Mutations in a minibinder against a Thermoflexus HEAT repeat protein

A tryptophan on one of the target's helices lies at the centre of the site, with a second tryptophan and several charged side chains nearby. The target is a HEAT repeat domain-containing protein from Thermoflexus, possibly a single domain of it, and the binder has 73 residues. All structures and binding outcomes here are computed, and none is measured.

Target sequence: MTEMKESSAEIAEYIRALGSPDPAKVQAARRALVARGAQVVEALWAARDHADGLLRWEITRTLVEIRDPQVADRLVQIMIDDPDPGIRWMAAEGLVGLGEASLRPLLEALIHHSDSPWLRQGAHHVLKALVTGPHGSSLRPVLQALESMEPVLQVPLAAQQALMSLGLLR

Starting binder: MNKEILELFLEWAEKNNPIGKEPKDYDKFDAHKAMKYFFENSDEAPMTWDEFMAGEGRFEEVWELFEEWAEEQ

In silico complex, binder last:
Amino acid sequence: MTEMKESSAEIAEYIRALGSPDPAKVQAARRALVARGAQVVEALWAARDHADGLLRWEITRTLVEIRDPQVADRLVQIMIDDPDPGIRWMAAEGLVGLGEASLRPLLEALIHHSDSPWLRQGAHHVLKALVTGPHGSSLRPVLQALESMEPVLQVPLAAQQALMSLGLLR
Amino acid sequence: MNKEILELFLEWAEKNNPIGKEPKDYDKFDAHKAMKYFFENSDEAPMTWDEFMAGEGRFEEVWELFEEWAEEQ
């Protein structure tokens, strides 16, 4: 299997093009970055720190479309911290798309940050989608806890039980 | 309210071409980006972007209506 090698100058140029006012240039740059896959993830993440809202949106979309399991922790971080609710939504969509790879980072975040309303909203979105899949029986109690009268208290307990049930404890 | 939002959004998007393609051809992320621009820039928007996205599932409900509209085009 042959991997494409890219210079860091070319990757930086594509990332700058994500900020272009020309939609065709944005789309072409995103496709080029997605085609390169995991090798561009660190550069995209680093660029996010200094991006305005539009570039931050495009970087996040690009990370989601790469669909590399290694971004799951970062998508959970975006879902907790990004000030734009649309970008938080996009991170949740990315976690849905990563499927099983999302479970440990999401459940660990729920154990430690259940007092975050943004985390609870994003996790509810993700788990509603994933509960219909192969891990539904382990995940449904977490979804029920998120919908309960006292989610801040109930969610950490349910999330820890789900990690145990899935064999994902560290 | 979701139908009214879709109608206002589509009228705005057709006029302003925020994505560079016809609304009937938007994917879910195109529509999401275009709706962000609509809520941020249109005097017709009935609420802010933050208010719209605070309603859990509201984008998905509007997206479902969008898909039905697009299928009829």
């Amino acid at each position: 299997m042959t991997e494409m090698k890219e210079s860091s100058a070319e990757i930086a140029e594509y990332i700058r093009a994500l900020g272009s006012p020309d939609p065709a240039k944005v789309q072409a740059a995103r496709r080029a970055l997605v085609a390169r896959g995991a090798q561009v993830v660190e550069a995209l993440w680093a660029a996010r720190d200094h991006a305005d809202g539009l570039l931050r949106w495009e970087i996040t979309r690009t990370l989601v479309e790469i669909r590399d399991p290694q971004v799951a922790d970062r998508l959970v971080q975006i879902m907790i911290d990004d000030p734009d609710p649309g970008i938080r939504w996009m991170a949740a969509e990315g976690l849905v798309g990563l499927g099983e790879a999302s479970l440990r980072p999401l459940l660990e975040a729920l154990i430690h940050h259940s007092d975050s309303p943004w985390l609870r909203q994003g996790a509810h979105h993700v788990l509603k989608a994933l509960v219909t899949g192969p891990h539904g029986s382990s995940l449904r109690p977490v979804l029920q806890a998120l919908e309960s009268m006292e989610p801040v208290l109930q969610v950490p307990l349910a999330a820890q039980q789900a990690l145990m049930s899935l064999g994902l404890l560290r | 309210m979701n139908k009214e939002i879709l109608e206002l959004f589509l009228e705005w998007a057709e006029k302003n071409n925020p994505i560079g393609k016809e609304p009937k051809d938007y994917d879910k992320f195109d529509a999401h980006k275009a709706m962000k621009y609509f809520f941020e820039n249109s005097d017709e928007a009935p609420m802010t972007w933050d208010e719209f996205m605070a309603g859990e599932g509201r984008f998905e409900e509007v997206w479902e209506l969008f898909e039905e509209w697009a299928e009829e085009q």

The central tryptophan is target Trp89, which the binder contacts from helices 2, 3 and 4. Each design is made from, and compared with, the best so far, called the baseline.

Design 1. Should the binder carry isoleucine 19 to valine, methionine 53 to histidine and glutamate 56 to isoleucine, its predicted affinity holds steady. In helix 3, His53 keeps the methionine's contacts with target Pro85, Trp89 and Gln121 and adds Gly86. Loop residue 56 loses its hydrogen bond and packing with target His124, while loop residue 19 still only grazes target Pro23. The mutations are not kept.

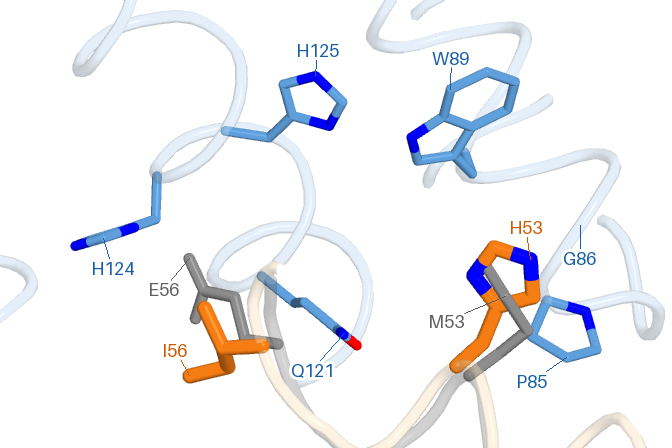
Methionine 53 to histidine and glutamate 56 to isoleucine near target Pro85, Trp89 and His124, with old side chains gray, new ones orange and target residues blue. Throughout, dashed lines are the polar contacts of just the one model drawn; a bond that most other predictions lack is treated as absent in the text.

Design 2. Predicted binding after lysine 28 to tryptophan, lysine 33 to leucine and tyrosine 37 to tryptophan is about the same. These helix 2 mutations remove salt bridges to target Glu93 and Glu58. Trp28 lies against target Met90 instead of Trp89, Leu33 meets target Leu54 and Trp57, and Trp37 remains marginal. Binder Phe29 also shifts from target Trp89 toward Trp57. New nonpolar contacts may offset the lost ones, and the baseline stands.

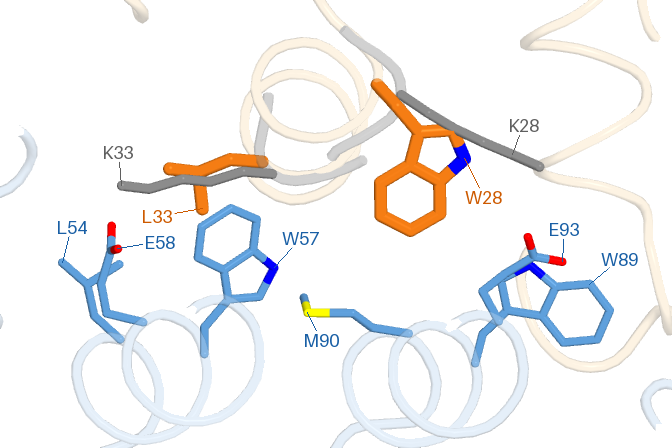
Lysine 28 to tryptophan and lysine 33 to leucine, with target Trp57, Glu58, Trp89, Met90 and Glu93.

Design 3. In silico, the affinity of the lysine 36 to glutamate variant declines relative to the baseline. A salt bridge from helix 2 to target Asp84 becomes a close pairing of negative charges. Binder Trp49 loses its contacts with target Asp84 and Gly86, and binder Lys33 its bridge to target Glu58. Repulsion probably unsettles the surrounding interface, and the mutation is dropped.

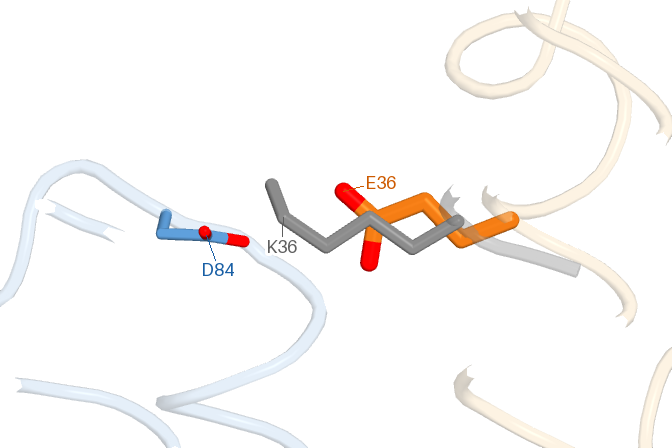
Lysine 36 to glutamate beside target Asp84.

Design 4. What histidine 32 to methionine does to predicted binding is improve it. This helix 2 residue gives up a hydrogen bond to target Trp57 and packs against that ring instead, while retaining target Gly86 and Trp89. Binder Lys36 and Trp49 now reach Trp57 too. A flexible, nonpolar side chain seems to suit the space between the tryptophans better than a polar ring. This design becomes the baseline.

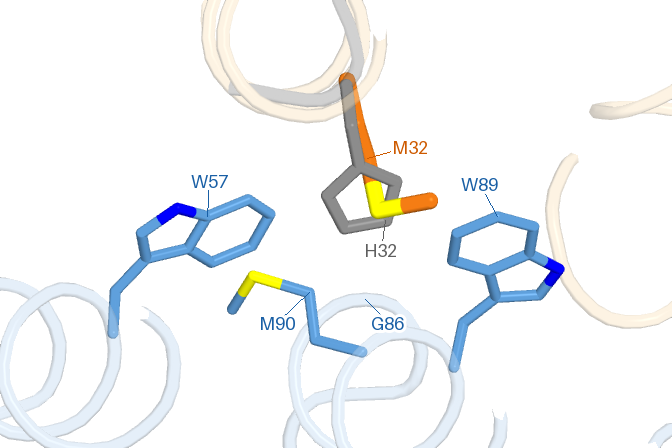
Histidine 32 to methionine among target Trp57, Gly86, Trp89 and Met90.

Design 5. The lysine 33 to leucine variant looks, in the model, like neither a better nor a worse binder than the baseline. Leucine preserves the packing against target Trp57 but cannot pair with target Glu58. That salt bridge appears dispensable when the nonpolar contact remains. Lys33 stays.

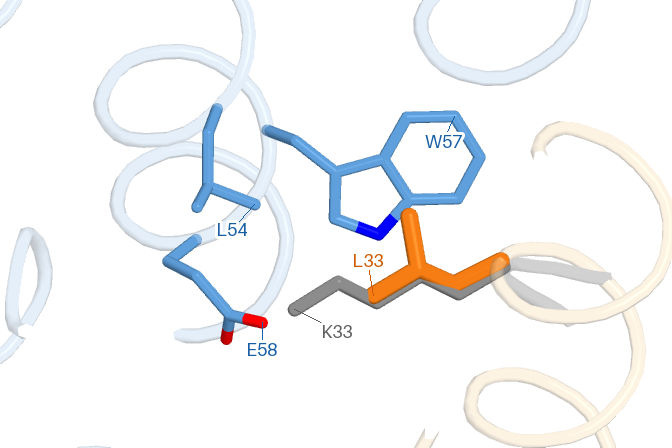
Lysine 33 to leucine near target Leu54, Trp57 and Glu58.

Design 6. Should the binder carry methionine 32 to arginine, lysine 36 to valine and aspartate 50 to methionine, its predicted affinity falls sharply. The model finds no reliable placement for the binder, so the new contacts are unknown. Arginine would bring a charge between the target tryptophans, valine cannot pair with target Asp84, and residue 50 previously rested on target Pro85. The first two are plausible causes, but neither is isolated. All are discarded.

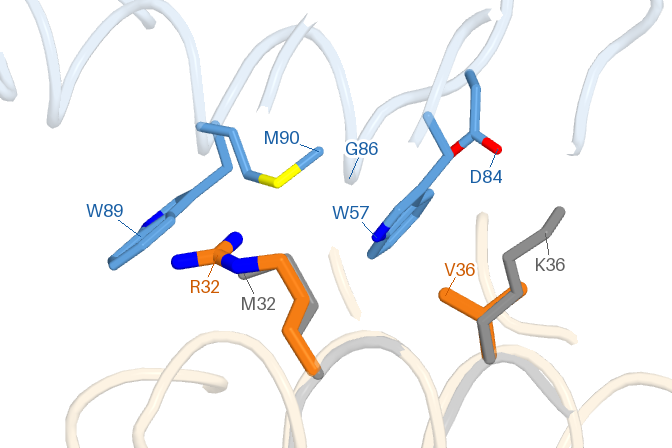
Methionine 32 to arginine and lysine 36 to valine, laid onto the earlier design's pose, with target Trp57, Asp84 and Trp89.

Design 7. Predicted binding after glutamate 56 to aspartate is essentially unchanged. The shorter loop side chain loses the hydrogen bond to target His124 and only brushes that residue. As in design 1, this contact seems to contribute little. Glu56 is retained.

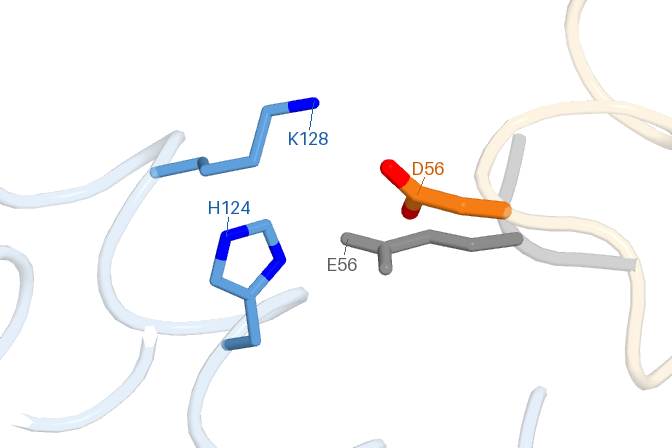
Glutamate 56 to aspartate near target His124 and Lys128.

Design 8. The computed affinity of the arginine 58 to alanine variant is on par with the baseline. Neither side chain at this helix 4 position makes a lasting contact with the target, which fits the outcome. The baseline is unchanged.

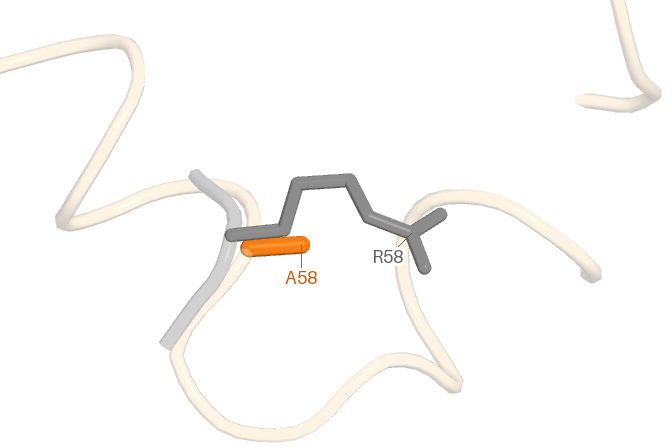
Arginine 58 to alanine, with no target residue close enough to be drawn.

Design 9. Glutamate 60 to leucine does essentially nothing to predicted binding. In helix 4, the glutamate both hydrogen-bonds to target Trp89 and packs against it, whereas leucine only packs. Covering the ring may be sufficient here. The mutation is not adopted.

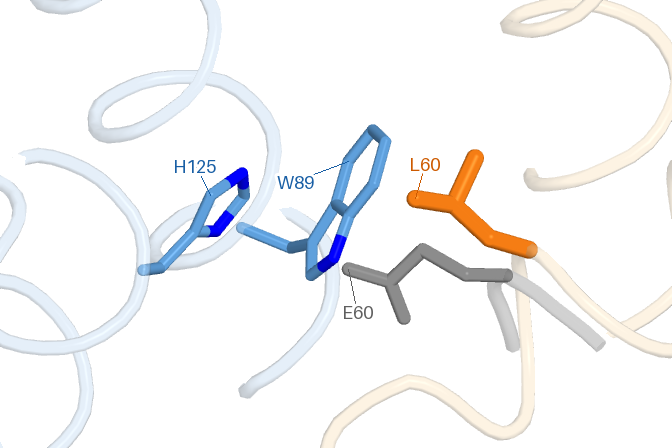
Glutamate 60 to leucine near target Trp89 and His125.

Design 10. The variant with proline 18 to leucine, isoleucine 19 to methionine and glutamate 56 to leucine looks like a worse binder than the baseline in the model. Residues 18 and 19 lose their faint contact with target Pro23. Leu56 still lies against target His124 without the hydrogen bond, a loss tolerated in designs 1 and 7. The contacts do not explain the decline well, although replacing proline could loosen the loop. The design is set aside.

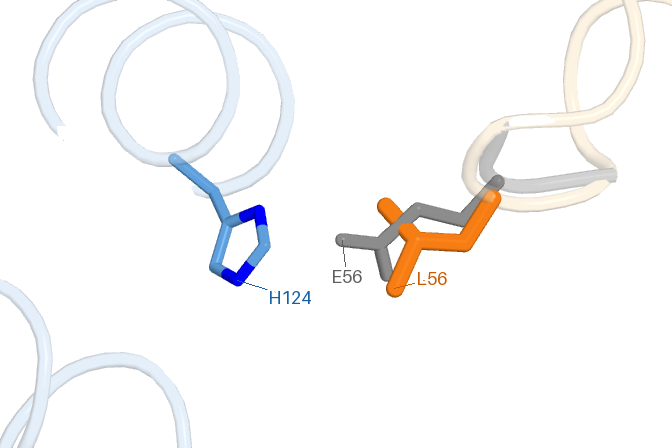
Glutamate 56 to leucine beside target His124.

Design 11. Should the binder carry isoleucine 19 to methionine, methionine 32 to tyrosine and lysine 33 to glutamate, its affinity is expected to fall. Met19 stays peripheral, and Tyr32 contacts the same target residues as methionine. Glu33 hydrogen-bonds to target Trp57 but places a negative charge near target Glu58. Binder Lys36 and Trp49 lose Trp57, and the bridge to target Asp84 breaks. Tyrosine's bulk, charge repulsion or both may be responsible. None of the mutations is kept.

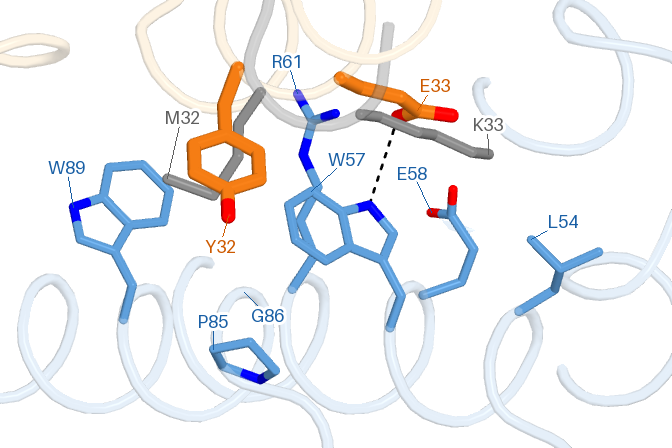
Methionine 32 to tyrosine and lysine 33 to glutamate, with target Trp57, Glu58, Gly86 and Trp89.

Design 12. Predicted binding after phenylalanine 9 to valine, isoleucine 19 to leucine and methionine 32 to leucine is stronger. Leu32 keeps target Trp57, Gly86 and Trp89 and adds Met90, while binder Glu56 gains contact with target Gln121. Residue 9, in helix 1, makes no stable target contact, and residue 19 still only skims target Pro23. A closer fit at position 32 is a reasonable inference, but the mutations are not tested separately. All three enter the baseline.

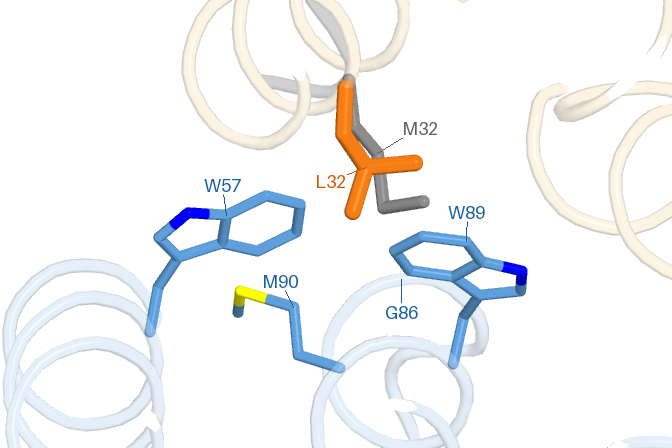
Methionine 32 to leucine among target Trp57, Gly86, Trp89 and Met90.

Design 13. In silico, the affinity of the aspartate 30 to glutamate variant matches the baseline. The longer helix 2 side chain loses its salt bridge to target Arg61. Binder Asp27 also pairs with that arginine, which may explain the tolerance. Asp30 stays.

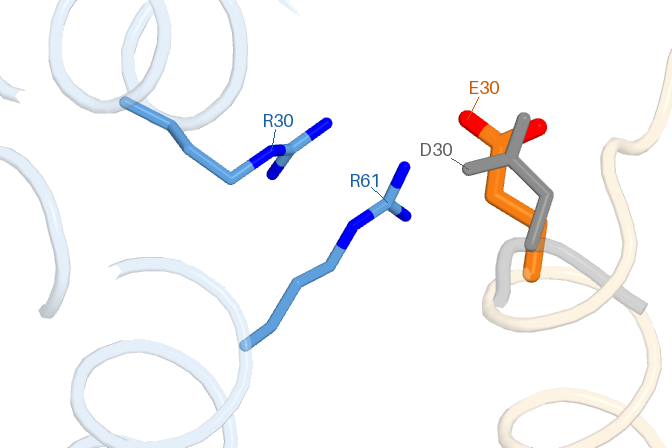
Aspartate 30 to glutamate near target Arg30 and Arg61.

Design 14. Together, leucine 32 to serine, tyrosine 37 to tryptophan and alanine 54 to histidine reduce predicted binding. Ser32 still touches both target tryptophans but loses Gly86 and Met90, and binder Glu60 no longer packs against Trp89. Trp37 gains contact with target Leu54, while His54, in helix 3, makes only glancing contacts. The small, polar serine probably underfills the central space, though its effect is not isolated. The baseline stands.

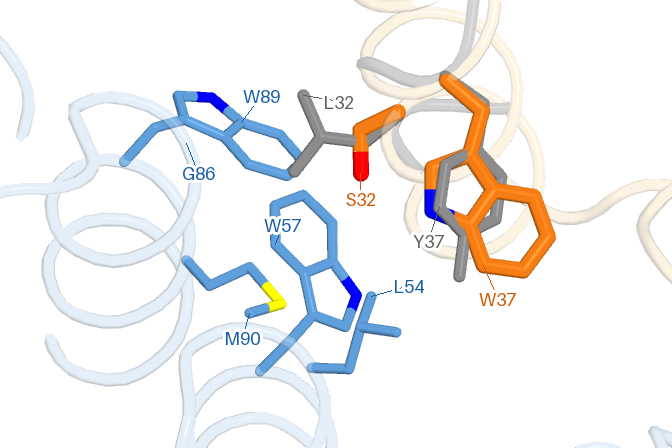
Leucine 32 to serine and tyrosine 37 to tryptophan, with target Leu54, Trp57, Gly86, Trp89 and Met90.

Design 15. The aspartate 27 to glutamate variant is modelled as neither a better nor a worse binder than the baseline. This loop residue keeps its salt bridge to target Arg61 and adds one to target Arg31, but remains near the like-charged target Glu65. The extra pair brings no evident benefit, perhaps because water competes for such charges. Asp27 is retained.

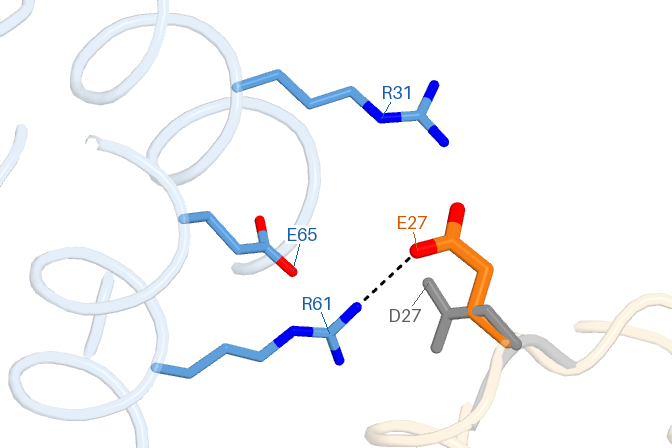
Aspartate 27 to glutamate near target Arg31, Arg61 and Glu65.

Design 16. Should the binder carry leucine 32 to isoleucine, lysine 33 to alanine and phenylalanine 59 to leucine, its predicted affinity falls steeply. Ile32 loses target Gly86 and Met90, Ala33 loses the bridge to target Glu58, and Leu59, in helix 4, still meets target Trp89. Binder Met53 and Glu56 also lose their hydrogen bonds to target Gln121 and His124. Isoleucine's branching near the backbone and the two smaller side chains may jointly weaken packing around the tryptophans. The mutations are discarded.

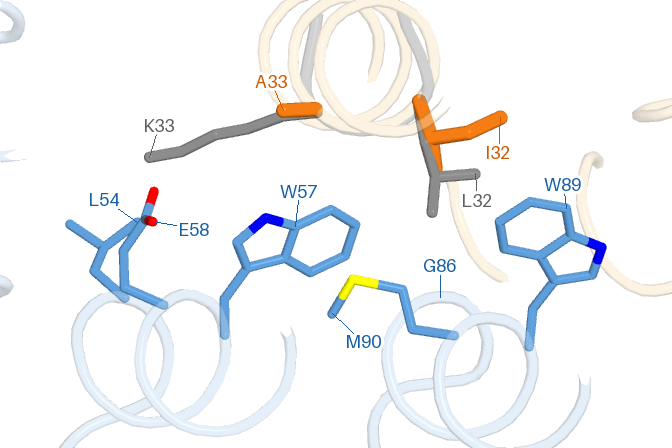
Leucine 32 to isoleucine and lysine 33 to alanine, with target Trp57, Glu58, Gly86, Trp89 and Met90.

Design 12 is the best overall. It differs from the start by phenylalanine 9 to valine, isoleucine 19 to leucine and histidine 32 to leucine. Its predicted binding is far better than the starting binder's, and its interface is modelled with confidence.

Final binder: MNKEILELVLEWAEKNNPLGKEPKDYDKFDALKAMKYFFENSDEAPMTWDEFMAGEGRFEEVWELFEEWAEEQ

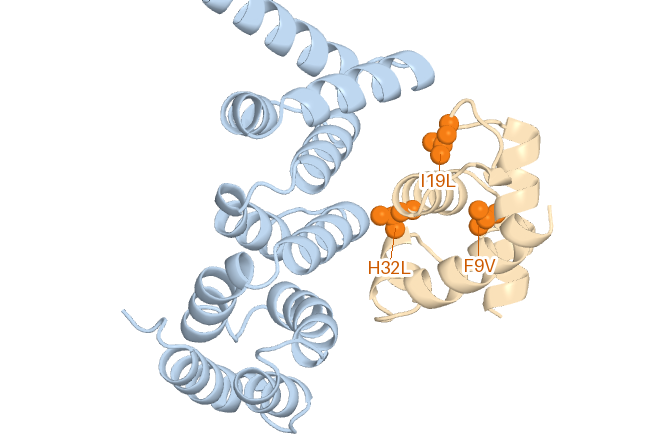
The final complex, with the target pale blue, the binder pale orange and side chains that differ from the start as orange spheres.

The predictions favor a binder that covers target Trp57, Gly86, Trp89 and Met90 with nonpolar side chains. Binder position 32 suits methionine or, as in the best design, leucine. Designs with arginine, tyrosine, serine or isoleucine there fare worse, although each carries other mutations. Binder Phe29, Met53 and Phe59 surround target Trp89, and binder Trp49 spans target Trp57, Pro85 and Gly86, but none of these is tested alone.

Among the charged positions, the predictions favor lysine at binder position 36, opposite target Asp84. Position 33 accepts lysine or leucine against target Trp57, and position 60 accepts glutamate or leucine against target Trp89. Polar contacts from binder positions 30 and 56 appear individually expendable, and an extra salt bridge from position 27 adds no predicted affinity. The changes to avoid are a negative charge facing target Asp84, possibly one facing target Glu58, and combinations that thin the packing around the two tryptophans.